The target is an mRNA capping enzyme adenylation domain-containing protein from Teleostei.

Target sequence: MLINGKNEVHMIDRDNSVFHIANLEFPFRKDLRVHLANTLLDGEMIIDKVNGQPVPRYLIYDIIKFNGQPVGQCDFNIRLLCIEKEIISPRMEKMKTGQIDKTKEPFSVRNKPFFDIHAARKFRDSSKA

Starting minibinder: QRRVRRVRNRFLRFLLRHLRPTVTLRRSGNRRTFTLTYRDPDGNVITIILTYYPLGGDDFDDDDFDDDDFDFFDD

A model of the two together, with the target as the first chain:
């Protein structure tokens, strides 16, 4: 997902297809009136089930560039913290105050739940199938 | 099922297959705008508006996607 300004949010597929996504905004943590730009996220669309009904979610699992800064070479824990603090939390704050209406957004934006290396191993072992 | 196969773009096909939305296609020059409408679990009408840009990887040009094929998803 490429965030290049207000109303300049694009989904880039692995096949180099580019879609503009309407009504999705990413406020800046330091000033929620400012929209993020020059930000590149790596993530996936998933379908969650809520009461048997499909709900689309974008799960962010990495960040390559944040607000013009190449962050992809940072430690993974720092990149995960960047996603939580700089992408997810500012959106959540505007949702709590009603400045983002989630019923007008195309899908929810979440960070992928990552645990330490031990938690990731437990998840893999529990699947056994 | 057959309608989903005619859409080759993986992102768009994923949304169509799983959400089974009402779909409207609008063409403007080389742009294609898809409006997907479905209901969330709370009964709200949710709208996804996607505008396709041809950037060299042309999933839709290879599919010859037109209005007649797309109307199958409205059923």

All structures and binding outcomes here are computational estimates, and none has been measured.

The first mutant makes three conservative changes to the binder: I48V, L50I and D59E. In the parent sequence, I48 and L50 rest on target P106 and I21, and D59 hydrogen-bonds to target S17. The mutant is predicted to bind more weakly and is dropped. The hydrophobic contacts at 48 and 50 survive, but hydrogen bonds to target S17 and the V18 backbone disappear, which may loosen the pairing between the binder's third strand and the target.

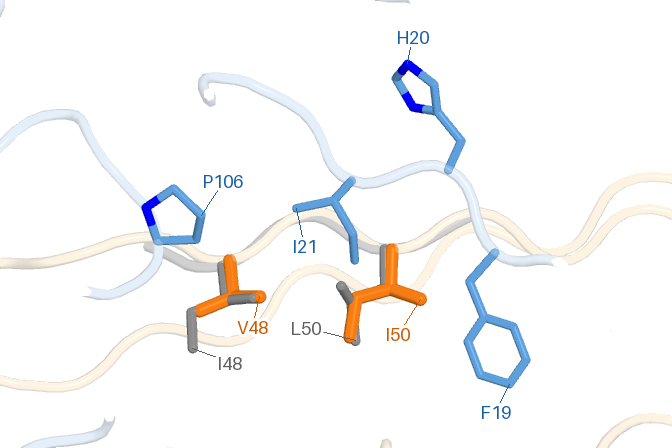
L50I and I48V near target F19, I21 and P106, with old side chains gray, new ones orange and target residues blue. Dashes in these pictures mark polar contacts in a single prediction; the text goes by what most predictions agree on, which may be fewer bonds.

L55W, G57T and D59R all fall in one binder loop, where L55 touches target V18, D59 bonds to target S17 and G57 has no lasting partner. Predicted binding is about the same, so the parent sequence stays. W55 only grazes target N16, and the other two make no stable contact, suggesting that this loop's original contacts are dispensable.

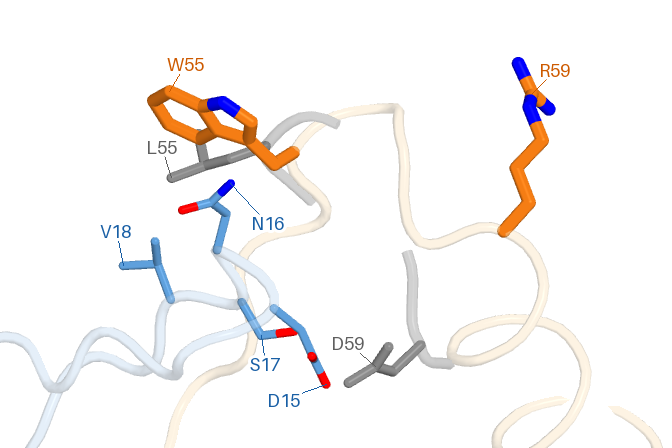
L55W and D59R beside target N16, S17 and V18.

Next come H18I, I49W and T51Q. H18, in the binder's first helix, lies against target I47, while I49 and T51 pair backbone to backbone with target A22 and H20. This mutant is predicted to bind far more weakly and cannot be placed reliably on the target. Larger side chains may disturb the strand pairing, though the helix change could also be responsible.

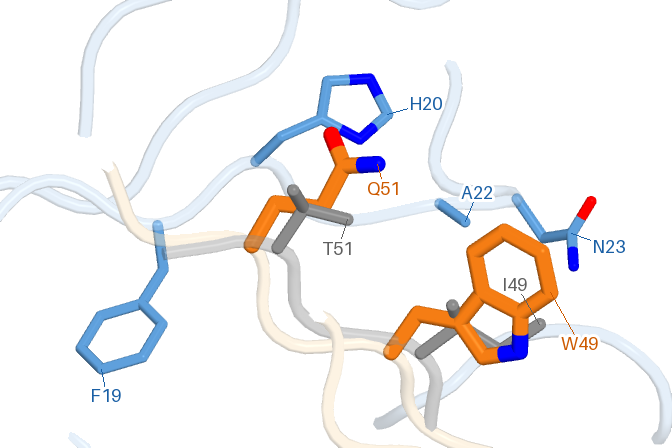
I49W and T51Q overlaid on the parent pose, near target H20 and A22.

F14A, T51W and G57N remove a helix ring that covers target M45, I46 and I47, enlarge the strand residue paired with target H20, and alter a free loop position. Predicted binding is much weaker, with no convincing arrangement of the complex. T51 has changed again, hinting that the strand prefers a compact, beta-branched residue there.

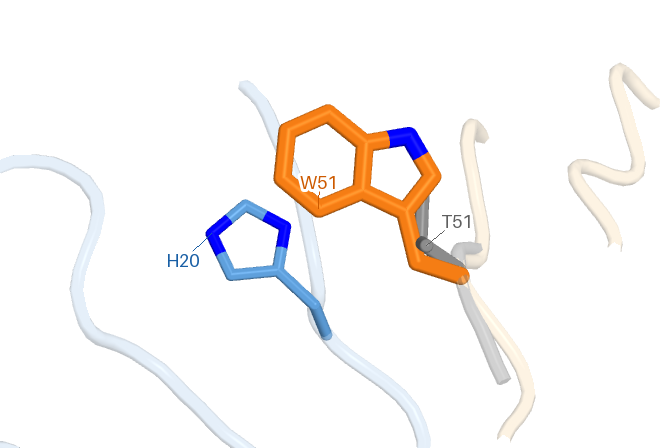
T51W next to target H20.

Another mutant combines L12K, F14L and N44Q. Binder L12 brushes target F19, F14 covers the target's M45 to I47 stretch, and N44 meets target T103. It is predicted to bind more weakly. Its placement is too uncertain for contacts to explain why.

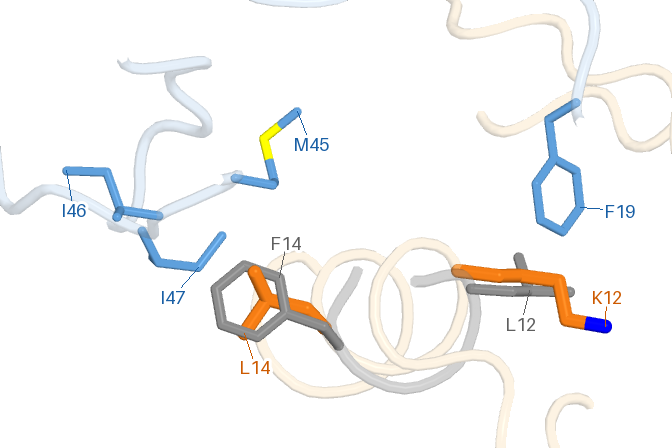
F14L and L12K with target F19, M45, I46 and I47.

F11L, I46R and L55R replace three hydrophobic residues: F11 sits on target M11, F19 and M45, I46 on target T103, and L55 on target V18. The mutant is predicted to bind more tightly and becomes the parent sequence. L11 still reaches target M11 and M45 and adds a backbone hydrogen bond to target D13, while R55 only skims target N16. R46 hydrogen-bonds to the backbone of target K102, T103 and E105. Arginine suits the carbonyls exposed where a helix ends, a plausible source of the gain, although no mutation is tested alone.

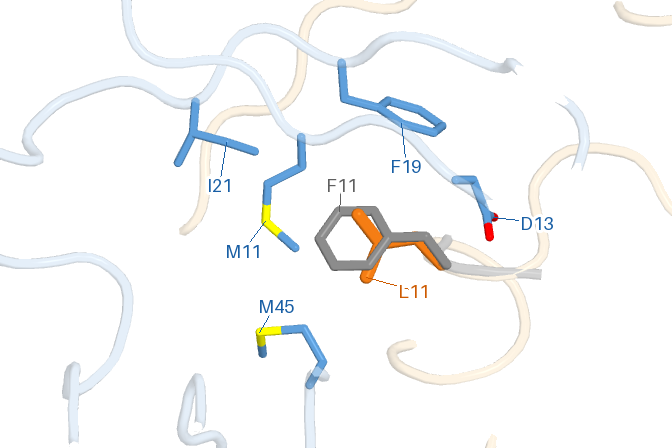
F11L among target M11, D13, F19 and M45.

V7H, L19E and R46Y then change a free loop residue, a helix leucine resting on target P54 and P56, and the arginine bonded to the target backbone. Binding is predicted to be far weaker, and no dependable pose emerges. Tyrosine probably cannot reproduce arginine's hydrogen bonds, and glutamate is a poor match for nonpolar proline rings.

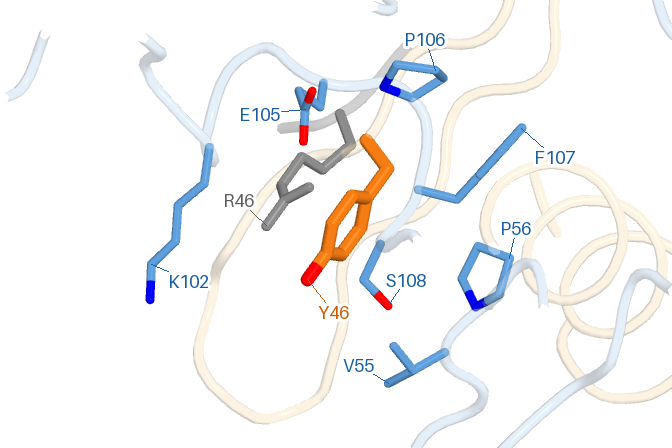
R46Y overlaid on the parent pose, near target K102, E105 and P106.

In L12W, I49M and L50T, the outgoing L12 brushes target F19, I49 pairs with target A22, and L50 now lies across target F19 and I21. The mutant is predicted to bind much more weakly, with no clear docking position. A small polar threonine may cover that hydrophobic patch poorly, but the other mutations could contribute.

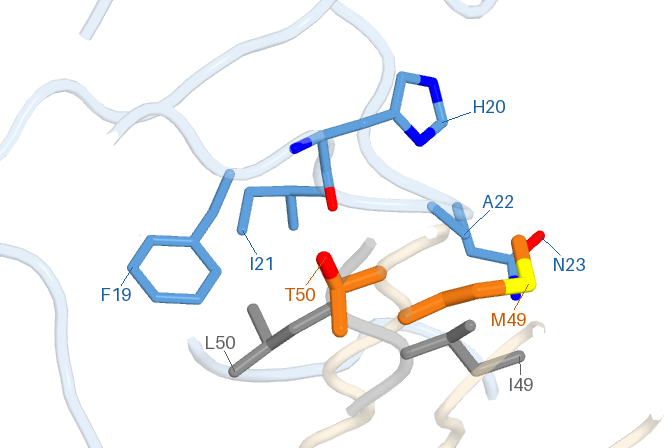
L50T and I49M on the parent pose, beside target F19, I21 and A22.

I48Y, L50W and T51Q all enlarge third-strand residues, which meet target P106 and F107, F19 and I21, and H20, respectively. Predicted binding is far weaker, and the model cannot settle on a complex. The new rings may crowd the interface, or losing T51 may unsettle the strand.

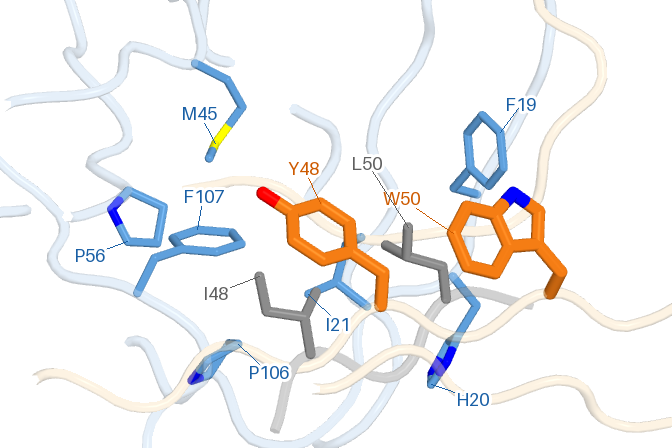
L50W and I48Y on the parent pose, with target F19, I21, P106 and F107.

R8L, N9P and P54M alter binder loops. R8 grazes target D15, N9 leans on target F19, and the binder's P54 has no regular contact. This mutant is predicted to bind more tightly, and all three mutations carry forward. P9 stays on target F19, L8 and M54 remain unengaged, and binder R10 shifts its backbone hydrogen bond from target D13 to D15. Proline may help by stiffening the entry to the helix.

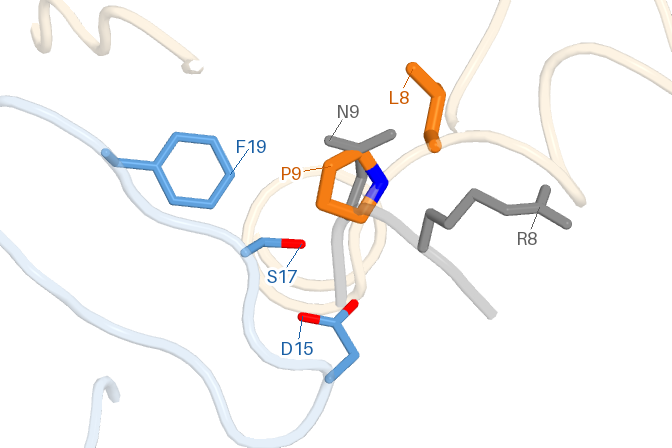
N9P and R8L near target D15, S17 and F19.

The next mutant carries L15E, T47S and L50M. Binder L15 lightly touches target M45 and I47, T47 skims target P106, and L50 spans target F19 and I21. It is predicted to bind far more weakly. M50 loses target F19, and binder R10 and L11 lose their backbone hydrogen bonds to the target. A charge at 15, beside hydrophobic target residues, may also be costly.

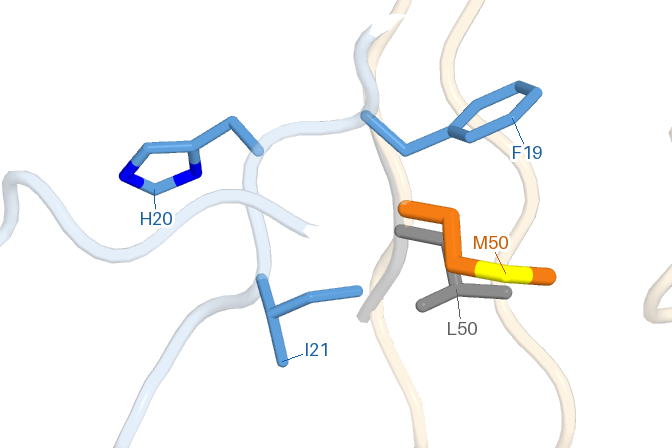
L50M against target F19, H20 and I21.

F14Q, P41E and I49L replace the ring on target M45 to I47, a loop proline on target V50 and V55, and the partner of target A22. Predicted binding hardly changes, and the parent sequence is kept. E41 and L49 preserve their predecessors' contacts, whereas Q14 lets go of the target. The F14 ring thus seems less important than its packing suggests.

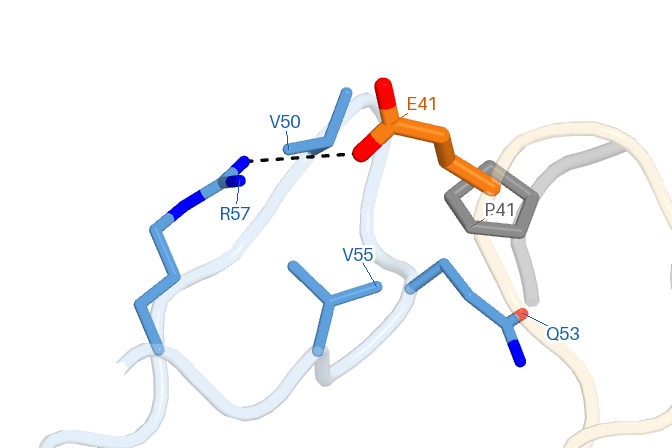
P41E beside target V50, Q53 and V55.

F14W enlarges that same ring, alongside R39G and V45N. Binder R39 makes a backbone hydrogen bond to target Q53, and V45 brushes target T103. The mutant is predicted to bind more weakly. All three positions keep their contacts, but binder Y53 loses its packing on target H10 and its backbone bond to target V18. Glycine and asparagine favor strands less, so the binder's sheet may be loosening.

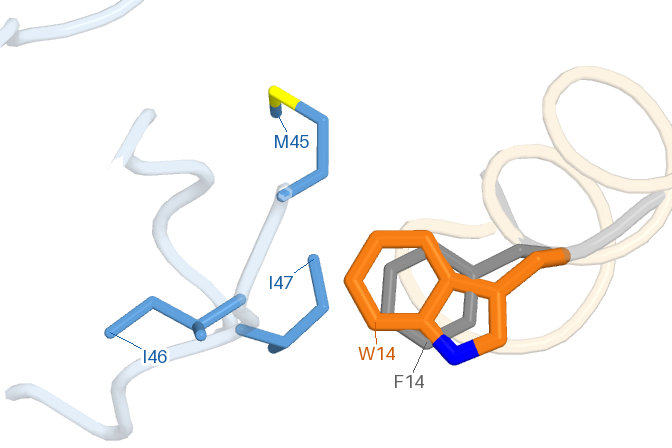
F14W over target M45, I46 and I47.

R39L, L50W and Y52L change the strand residue bonded to target Q53, the leucine on target F19 and I21, and a tyrosine on target S17 and F19. Much weaker binding is predicted. L39 loses the hydrogen bond, yet L52 keeps its partners and W50 even adds target F107. The contacts hardly explain so large a drop, though tryptophan may fit with strain.

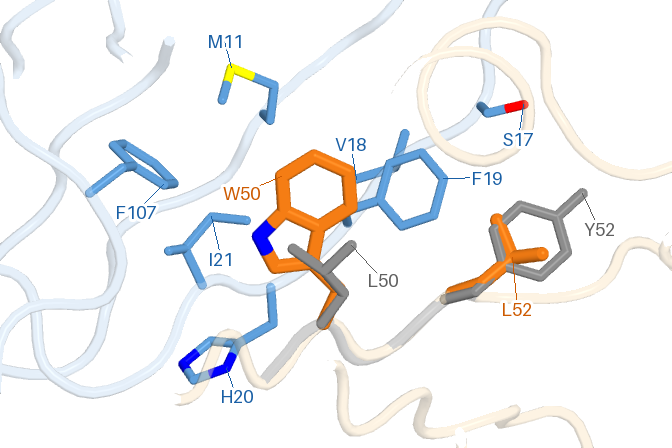
L50W and Y52L with target S17, F19, I21 and F107.

R10A, R46K and R55L replace three binder arginines. R10 forms a salt bridge with target D13, R46 bonds to the backbone of target K102, T103 and E105, and R55 now bonds to that of target D15. The mutant is predicted to bind more weakly. A10 keeps backbone bonding but has no salt bridge, K46 loses target T103, and L55 disengages. Binder Y53 also leaves target H10 and V18. Arginine's reach and hydrogen bonding probably matter at one or more of these sites.

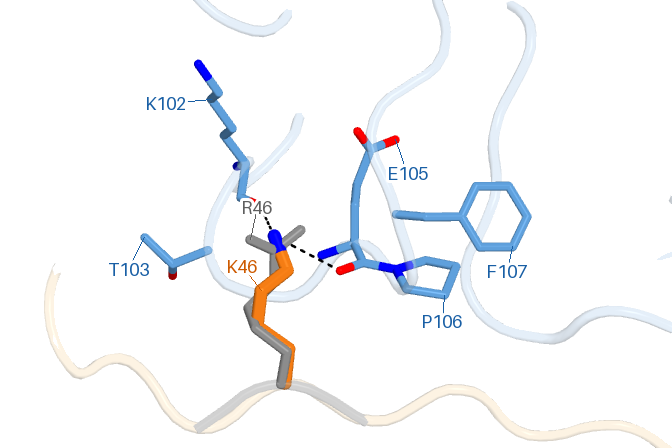
R46K near target K102, T103 and E105.

R6G, I48M and G56P alter two loop residues with no lasting target contact and the isoleucine on target P106 and F107. The mutant is predicted to bind more tightly and becomes the parent sequence. M48 keeps both partners and also reaches target P56, perhaps because a longer, flexible side chain fills this hydrophobic space better. The loop mutations still make no stable contact but could act through backbone shape.

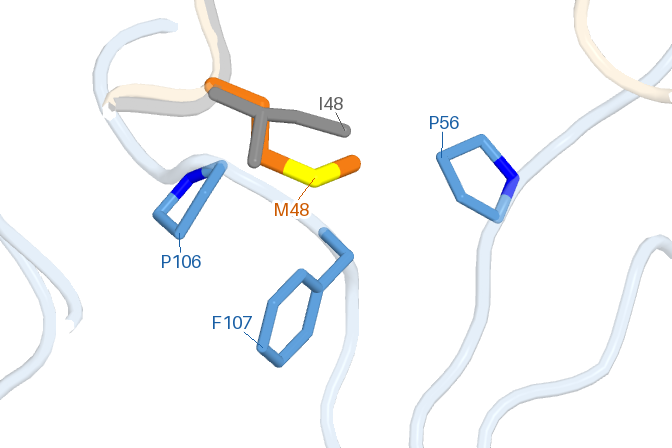
I48M among target P56, P106 and F107.

F14Y, L15I and P41L revisit the ring on target M45 to I47, its lightly touching neighbor, and the proline on target V50 and V55. Predicted binding is essentially unchanged, so none is kept. Y14 loses target M45 but hydrogen-bonds to the target I47 backbone, I15 settles on target M45, and L41 adds target Q53. These contacts apparently bring no net benefit.

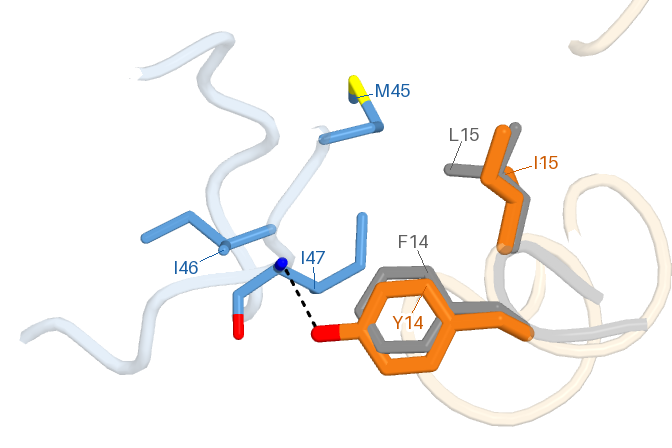
F14Y and L15I beside target M45, I46 and I47.

The best design carries R6G, R8L, N9P, F11L, I46R, I48M, P54M, L55R and G56P. It is predicted to bind far more tightly than the start, with a confidently modelled interface.

Final sequence: QRRVRGVLPRLLRFLLRHLRPTVTLRRSGNRRTFTLTYRDPDGNVRTMILTYYMRPGDDFDDDDFDDDDFDFFDD

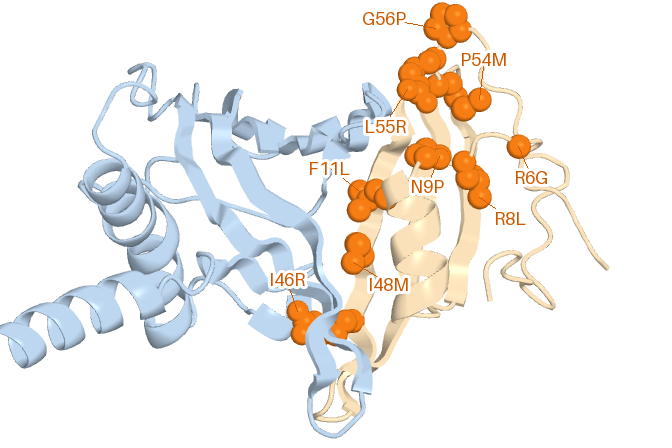
The final complex, with the target pale blue, the binder pale orange and side chains that differ from the start as orange spheres.

The predictions favor a binder strand whose positions 49, 51 and 53 pair with the backbone of target A22, H20 and V18. Along it, they favor leucine at 50 over target F19 and I21, tyrosines at 52 and 53, methionine at 48 against target P56, P106 and F107, and arginine at 46 for the backbone around target T103. On the helix side, the preferred set is proline at 9, arginine at 10 near target D13 and D15, leucine at 11 on target M45, and leucine at 19 on target P54 and P56. Binder positions 14 and 41 appear more tolerant.

Because mutations come in groups, the warnings are inferences. The predictions disfavor replacing binder L50 or T51, putting acidic residues at 15 or 19 beside the target's hydrophobic surface, giving up R46, and placing poor strand formers in the sheet.